# Fitting a nanobody to the strands and helix of CbiX

The surface this nanobody covers on CbiX, a bacterial cobalamin biosynthesis protein, is made of exposed strands, their connecting loops and a neighboring helix. It offers backbone groups for hydrogen bonding, with charged side chains scattered among small nonpolar patches.

The target sequence: MDSKKTIKEKIGLLIIDHGSRKREANHMLFEIVKLVRSIKPDLIIYGAHMELAVPTIEDGIKWCIKNGATHIIAHPYMLSPGRHAKEDIPRMINTIVSKKSNITYEVTDPLGVDTRIAELVLKRSGF

The starting nanobody: DVQLQASGGGSVQAGGSLRLSCVASQNLSDDYTLGWYRQVPGSQRERVALIRGDLLVYAGSVEGRFTISRDNAKNSIYLQMNNLKPEDSAVYYCRAMGAGSYWGQGTQVTVSS

Co-folded model of the target and the binder:
Amino acid sequence: MDSKKTIKEKIGLLIIDHGSRKREANHMLFEIVKLVRSIKPDLIIYGAHMELAVPTIEDGIKWCIKNGATHIIAHPYMLSPGRHAKEDIPRMINTIVSKKSNITYEVTDPLGVDTRIAELVLKRSGF
Amino acid sequence: DVQLQASGGGSVQAGGSLRLSCVASQNLSDDYTLGWYRQVPGSQRERVALIRGDLLVYAGSVEGRFTISRDNAKNSIYLQMNNLKPEDSAVYYCRAMGAGSYWGQGTQVTVSS
């Protein structure tokens, strides 16, 4: 039986931080979600934490799928490419997605180096 | 550690066709998401087509013109590109995402008017 299925691409962006025991730190991720949504209002976007808080990465993936996503773009909300961004997040997402038959995913680089980050550093430093 | 080798790029006139190939150094399970991305200088790499098991996903700009396929016996994925347009000119990269994430070398596709 030929079961090949072409599905309509619907992007869900999941931004993922480490998670914190401090509620205000976890809330800050969702302030970023809100800002991204204000820039791109039709984007399916949510946040998730690797550990220590809800929503978890699994919760975030489920949320995106429930809201119509067929392709998950996972963004490590971190400054640099460390073990979490390069290994842990990809592995965690692969584990969750391997159990689902109707979605694809990719993991982006973390925030890294960008002129806009350099400008923010100057602004925060009083220049 | 998985190595990916992309090939099949070249120059073609608008309306023409090319077939890209990407060979993996080992078998990849069906839960890997495999695919093709492309990049023009000065722009971010963009997603073109993905395959995971029997699931196929295309960018809107290539839907109906490009077909991704997989041959597990040859550890390969392919991108059949038909009705090529100048805006399809880019370096094309294959990628495997699963327990790890791996990129192939780029292969240049140039479509002239």

Residues are numbered sequentially along each chain, not by an antibody scheme. Every structure and outcome here is computed, and none comes from a measurement.

In the starting model, the binder's second binding loop, CDR2, lies along the target's N-terminal strand. CDR3 meets the target's Tyr105 to Val107 strand, CDR1 touches the helix, and framework side chains reach the target's Glu9 and Glu106. Each variant is built on the best design so far and compared with it.

## CDR2 and the N-terminal strand

Relative to the starting design, leucine in place of Arg52 makes the nanobody a poorer predicted binder. The arginine rests against the target's Val97 and hydrogen bonds to the backbone of Val97, Lys100 and Ile103, where the helix gives way to a loop. Leucine's side chain cannot donate such bonds, a likely reason for the loss, although the variant cannot be placed reliably on the target.

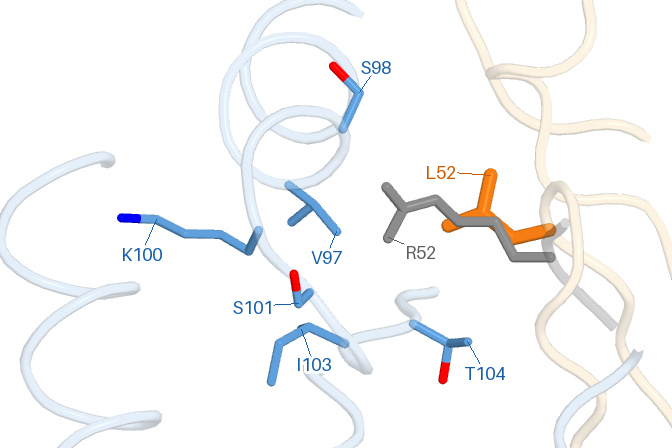
Leucine in place of Arg52 near the target's Val97, Lys100 and Ile103, with the old side chain gray, the new one orange and target residues blue. The close-ups each come from a single predicted structure, whose polar contacts are dashed; only those that persist from model to model count as bonds in the text.

With histidine in place of Leu55 and glutamine in place of Leu56, the modelled interface becomes weaker. The binder's Leu55 nestles among the target's Ile7, Asn102, Ile103 and Thr104, while Leu56 pairs its backbone with the target's Lys5 and Ile7. More polar side chains may suit this stretch less well, but the variant's position is uncertain and neither replacement can be blamed alone.

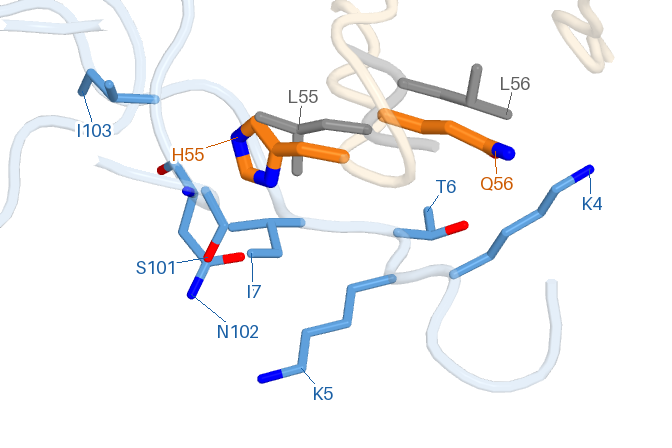
Histidine in place of Leu55 and glutamine in place of Leu56, beside the target's Lys5, Ile7 and Asn102.

It would seem that glutamine in place of Asp54 leaves predicted affinity about where it was. The aspartate's salt bridge to the target's Lys4 and hydrogen bond to Ser3 disappear. Glutamine still touches both residues, reaches the target's Asp2 and keeps the backbone bond to Lys5, so the negative charge appears dispensable. With nothing gained, Asp54 stays.

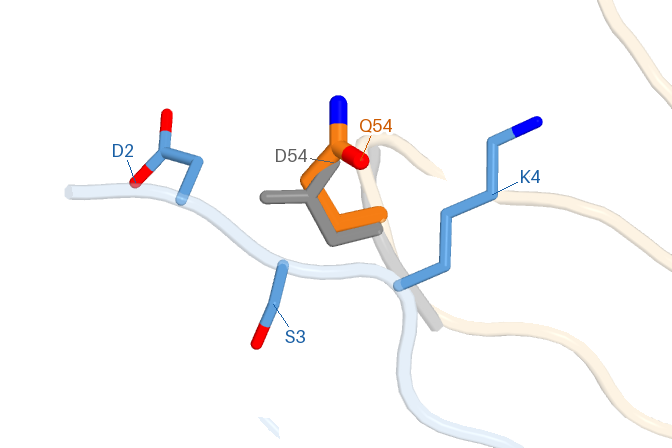
Glutamine in place of Asp54, with the target's Asp2, Ser3 and Lys4.

Grafting in leucine in place of Gly53 leaves the computed grip essentially unchanged. Glycine only grazes the target's Lys4, whereas leucine reaches its Ser101. Next door, the binder's Asp54 loses its bonds to the target's Ser3 and Lys4. The gain and loss may cancel, and the glycine is retained.

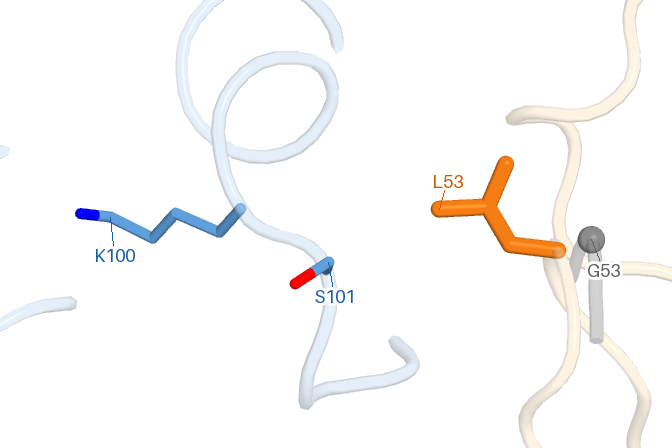
Leucine in place of Gly53, near the target's Lys100 and Ser101.

Compared with the best design so far, tryptophan in place of Ile51 gives a poorer predicted binder. The isoleucine has only a glancing contact with the target's Lys4, and the variant has no dependable bound arrangement, so the contacts do not explain the result. One possibility is that the large ring disturbs the shape of CDR2.

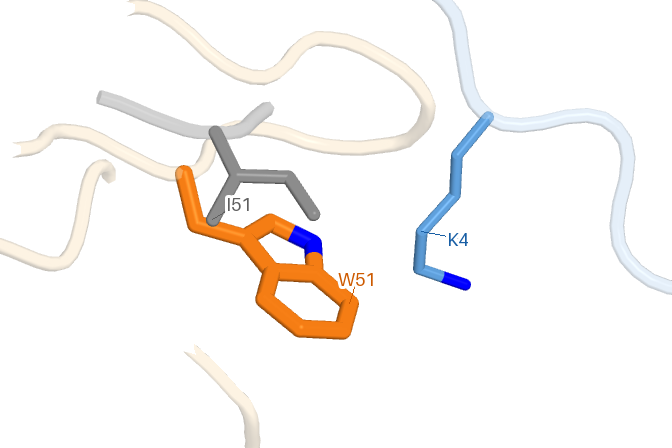
Tryptophan in place of Ile51, with the target's Lys4.

## CDR2 and CDR3 along the helix and strands

With leucine in place of Arg52 and lysine in place of Gly98, the interface is expected to become far weaker. The arginine's bonds to the target backbone are again removed, and a long, charged side chain arrives where glycine skims the target's Pro90, Asn94 and Tyr105. The drop exceeds that for leucine alone, suggesting an added cost from lysine, but there is no trustworthy model of the complex to show how.

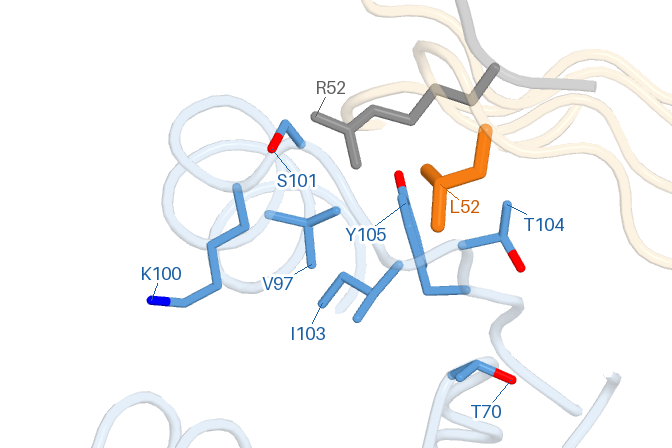
Leucine in place of Arg52, with the variant laid onto the earlier design's pose beside the target's Val97, Lys100 and Ile103.

Alanine in place of Gly98 appears to leave computed affinity about the same. The residue's backbone now hydrogen bonds to the target's Tyr105. Elsewhere, the binder's Arg47 gains contact with the target's Ile11, while the binder's Asp31 leaves the target's Ser98. A methyl group seems tolerable in this setting, but it is not carried forward.

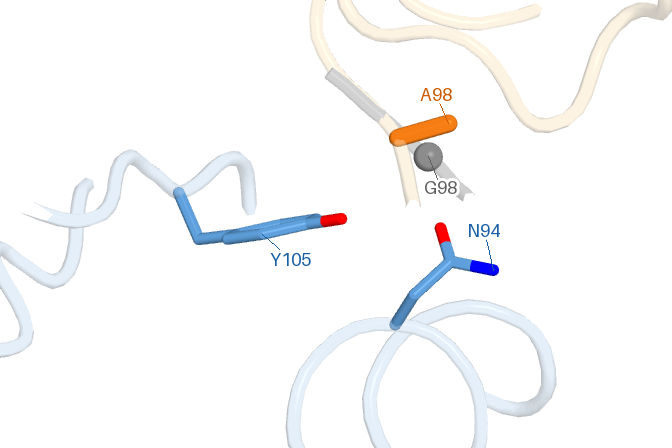
Alanine in place of Gly98, next to the target's Asn94 and Tyr105.

Putting glutamate in place of Asp54 leaves the predicted grip much as it was. The longer acid keeps the hydrogen bond to the target's Ser3 and the backbone pairing with Lys5, but loses the salt bridge to Lys4. The binder's Arg52 adds a bond to the backbone of the target's Ser98. As with glutamine, the salt bridge seems to matter little, and the starting design remains in use.

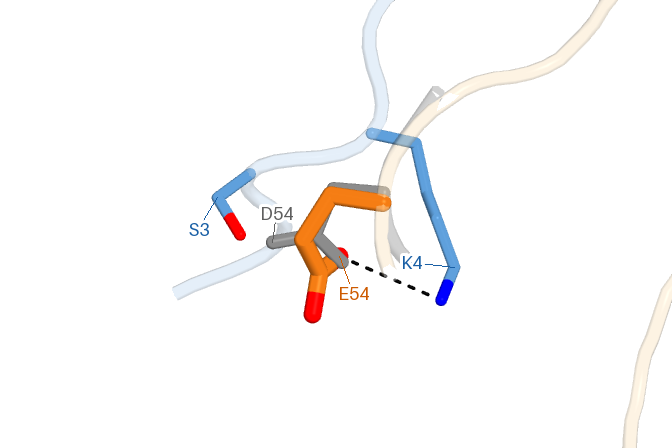
Glutamate in place of Asp54, with the target's Ser3 and Lys4.

Relative to the best design so far, glutamine in place of Met97 makes a far better predicted binder. Methionine lies against the target's Tyr105 and Glu106. Glutamine keeps those contacts, extends to the target's Val107 and hydrogen bonds to its backbone, while the binder's Arg47 picks up the target's Ile11.

The two side chains have similar reach, but glutamine ends in an amide that can both donate and accept hydrogen bonds. Satisfying an exposed backbone group is a plausible source of the gain. Gln97 is carried forward.

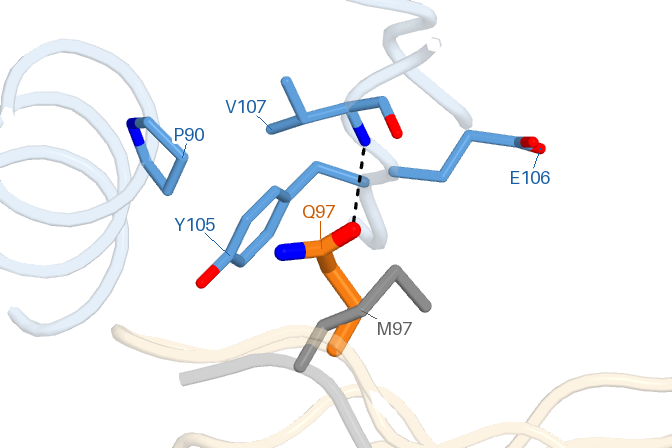
Glutamine in place of Met97, alongside the target's Tyr105, Glu106 and Val107.

With valine in place of Leu55, the modelled interface becomes neither appreciably stronger nor weaker. Valine keeps contact with the target's Ile7 and Asn102 but falls short of Ile103, and the binder's Arg52 now touches the target's Thr104. A smaller nonpolar residue apparently serves this patch equally well. Leu55 stays.

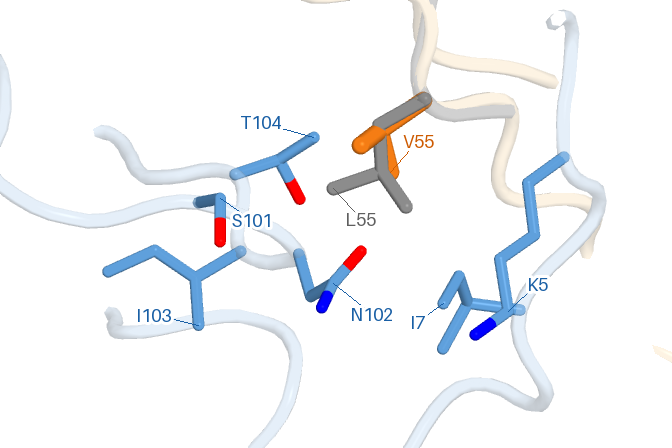
Valine in place of Leu55, among the target's Ile7, Asn102 and Ile103.

It would seem that tryptophan in place of Gln97 leaves predicted affinity far lower. Tryptophan still meets the target's Tyr105 and Glu106, but bonds to the backbone of Tyr105 and gives up Val107. In CDR1, Asp31 and Thr33 lose contacts with the target's Ser98, Thr104 and Tyr105. The bulky ring may be nudging that loop away.

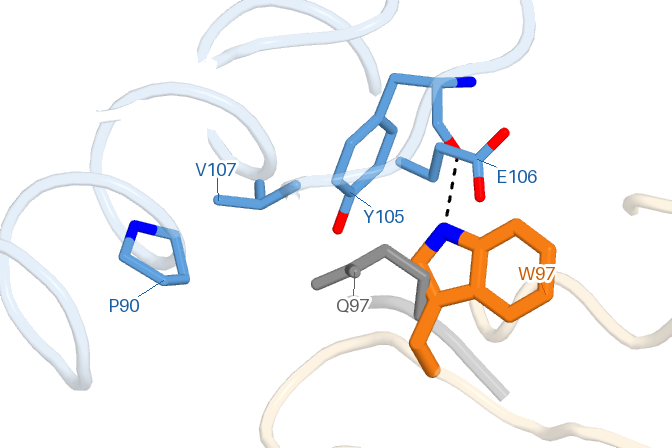
Tryptophan in place of Gln97, with the target's Pro90 and Tyr105 to Val107.

Grafting in phenylalanine in place of Tyr58 and alanine in place of Gly98 greatly loosens the computed grip. Locally little is lost: phenylalanine still leans on the target's Thr6 and adds a backbone bond to Glu9, and alanine keeps the backbone bond that glycine now makes to the target's Tyr105.

Farther off, the binder's Asp31, Thr33 and Tyr37 lose interactions with the target's Ser98, Tyr105 and Glu106, respectively, which may reflect a shift in seating. Alanine was neutral beside the binder's Met97 but is untested alone beside Gln97, so the cause remains open.

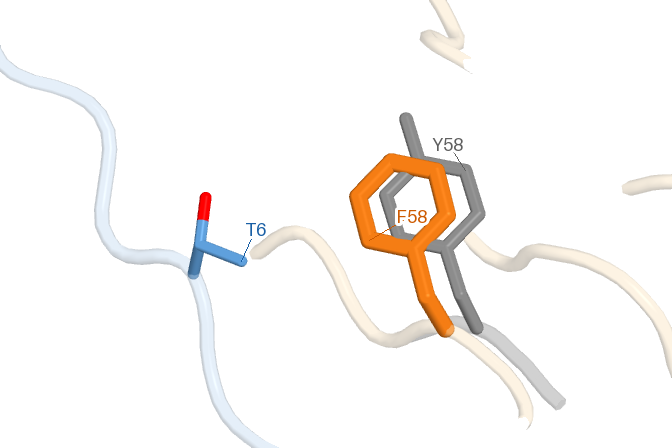
Phenylalanine in place of Tyr58, beside the target's Thr6.

Against the best design so far, phenylalanine in place of Tyr58 with serine in place of Arg95 makes a poorer predicted binder. The ring again keeps its contact with the target's Thr6. Short, neutral serine loses arginine's salt bridge to the target's Glu106 and its bond to the Val107 backbone, and the binder's Gln97 no longer rests against Val107. These losses could explain the result, though the missing tyrosine hydroxyl may also contribute.

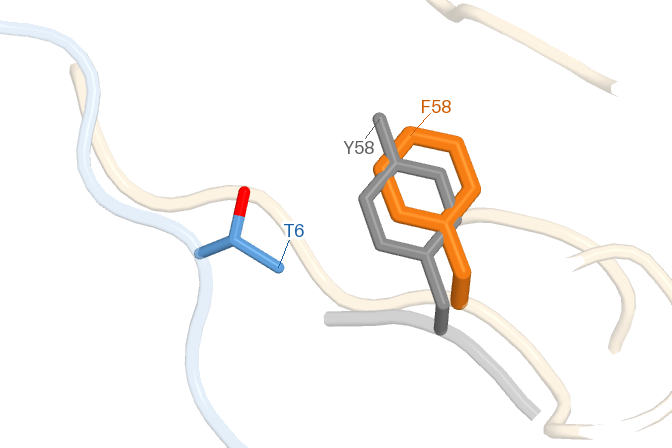
The target's Thr6, with phenylalanine in place of the binder's Tyr58.

With proline in place of Ala99, the predicted interface becomes stronger. Alanine hovers near the target's Pro90, Arg91, Asn94 and Tyr105, whereas proline settles against Asn94 on the helix. Its ring also restricts the backbone, which may help hold CDR3 in a suitable shape. Pro99 joins Gln97 in the best design so far.

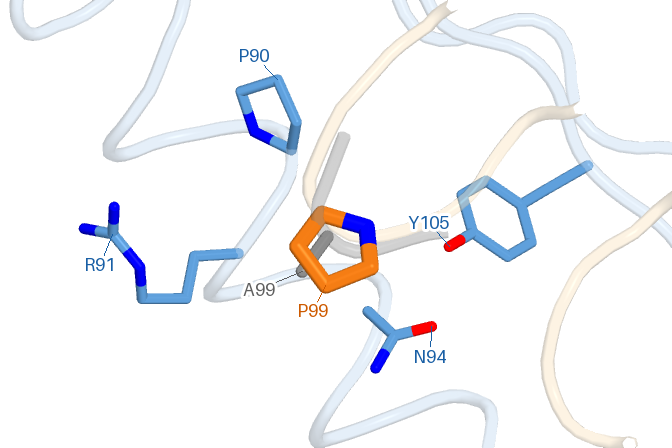
Proline in place of Ala99, facing the target's Pro90, Arg91, Asn94 and Tyr105.

## The flanks of CDR2 and the tip of CDR3

Phenylalanine in place of Leu50 together with tyrosine in place of Leu56 appears to leave computed affinity higher. Phenylalanine covers the target's His71 and Thr104, as leucine did. Tyrosine preserves the backbone pairing with the target's Lys5 and Ile7 and adds contact with Lys4 and Thr6.

The binder's Thr33 and Val57 also gain contact with the target's Tyr105 and Thr104, respectively. In exchange, Arg47 loses its contact with the target's His71 and its salt bridge to Glu106, and Asp54 loses its bridge to the target's Lys4. Broader packing may outweigh these losses, though neither ring can be credited separately. Both are carried forward.

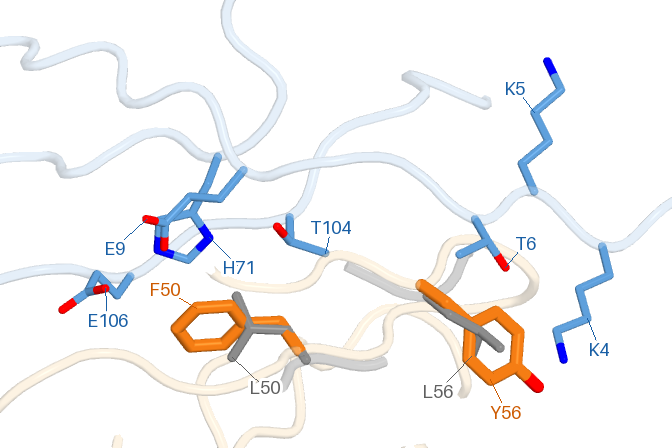
Tyrosine in place of Leu56 and phenylalanine in place of Leu50, with the target's Lys4, Thr6, His71 and Thr104.

Putting valine in place of Gln97 loosens the predicted grip. Valine touches the target's Tyr105 and Glu106 but neither reaches Val107 nor has a polar tip to bond with it. A backbone bond from the binder's Gly98 to the target's Tyr105 apparently does not compensate. Methionine, tryptophan and valine all miss Val107, supporting the idea that glutamine's advantage lies there.

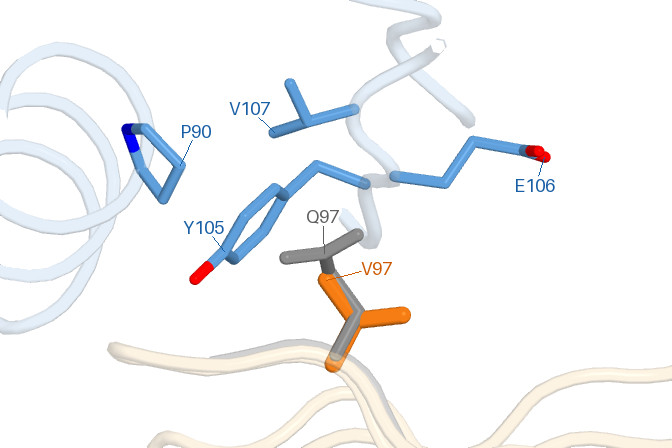
Valine in place of Gln97, near the target's Tyr105, Glu106 and Val107.

Relative to the best design so far, tyrosine in place of Gly98 makes a far poorer predicted binder. Where glycine lightly brushed the target, tyrosine finds no lasting contact. The neighboring Pro99 moves off the target's Asn94 and onto Pro90 and Arg91, suggesting that the loop must shift to accommodate the ring.

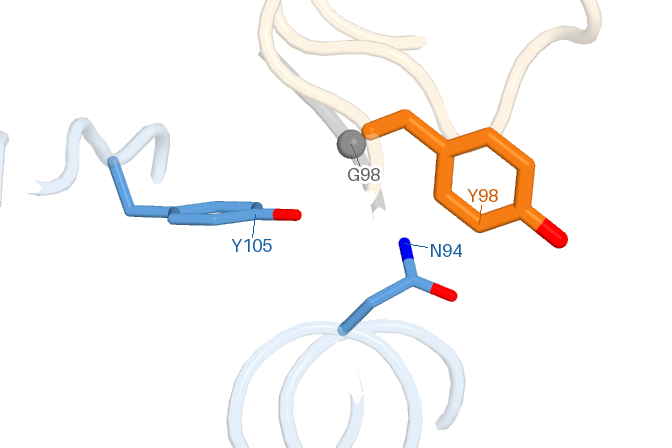
Tyrosine in place of Gly98, with the target's Asn94 and Tyr105.

With valine in place of Gly98 and phenylalanine in place of Pro99, the modelled interface becomes far weaker. Valine makes only slight contact with the target's Pro90 and Tyr105, and phenylalanine lies on the target's Arg91 instead of Asn94. The binder's Asp31 also leaves the target's Ser98. Crowding and the loss of proline's constraint are both plausible causes, and this variant cannot separate them.

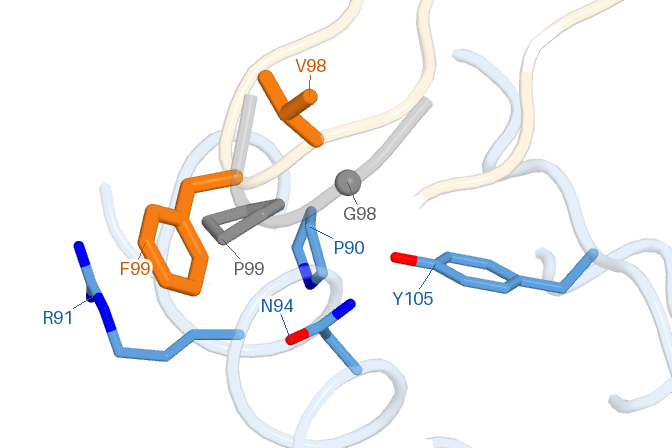
Phenylalanine in place of Pro99 and valine in place of Gly98, near the target's Pro90, Arg91, Asn94 and Tyr105.

It would seem that threonine in place of Val57 leaves predicted affinity lower. Valine fits against the target's Ile7, Glu9 and Thr104. Threonine, similar in shape but with a hydroxyl for one methyl, trades that packing for a hydrogen bond to Thr104, and the binder's Arg47 loses its packing against the target's Glu9. Nonpolar contact seems worth more here than the new bond, and Val57 stays.

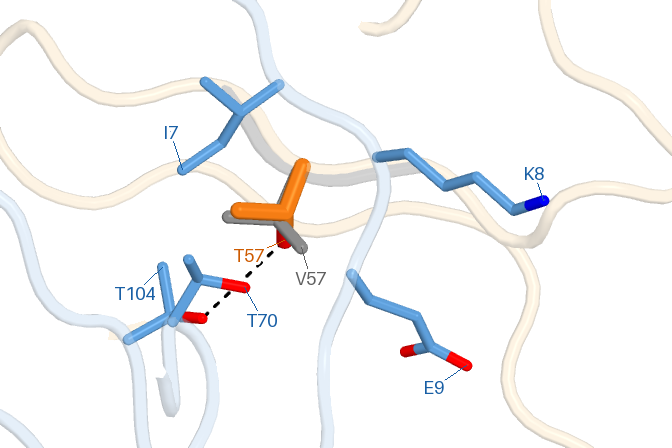
Threonine in place of Val57, among the target's Ile7, Glu9 and Thr104.

## The whole interface

The best design overall has phenylalanine in place of Leu50, tyrosine in place of Leu56, glutamine in place of Met97 and proline in place of Ala99. It is predicted to bind far better than the starting nanobody, and its interface is modelled with confidence.

Its sequence: DVQLQASGGGSVQAGGSLRLSCVASQNLSDDYTLGWYRQVPGSQRERVAFIRGDLYVYAGSVEGRFTISRDNAKNSIYLQMNNLKPEDSAVYYCRAQGPGSYWGQGTQVTVSS

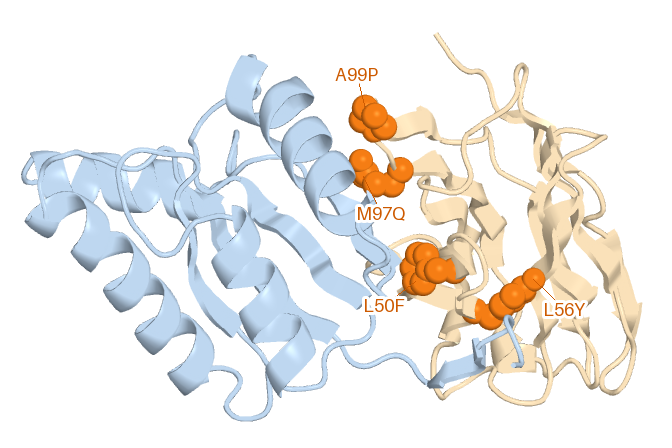
The final complex, with the target pale blue, the binder pale orange and the side chains that differ from the start as orange spheres.

The predictions favor a binder that satisfies this target's exposed backbone. Binder residues 54, 56 and 58 pair with the N-terminal strand, Arg52 bonds to the end of the helix and the following loop, and Thr33 bonds to the target's Tyr105. Arg95 and Gln97 converge on the target's Val107, with the arginine also bridging to Glu106. Glutamine at binder position 97 is the clearest preference, apparently for its combination of reach and a polar tip.

Around those bonds, the models favor nonpolar side chains at binder positions 55 and 57, the aromatic pair at 50 and 56, and a compact glycine and proline at 98 and 99. Position 54 accepts aspartate, glutamate or glutamine. The predictions argue against large side chains at 51 and 98, tryptophan or valine at 97, threonine at 57 and leucine at 52. Tyr58 and Arg95 are also safer kept, although the evidence for each comes only from paired replacements.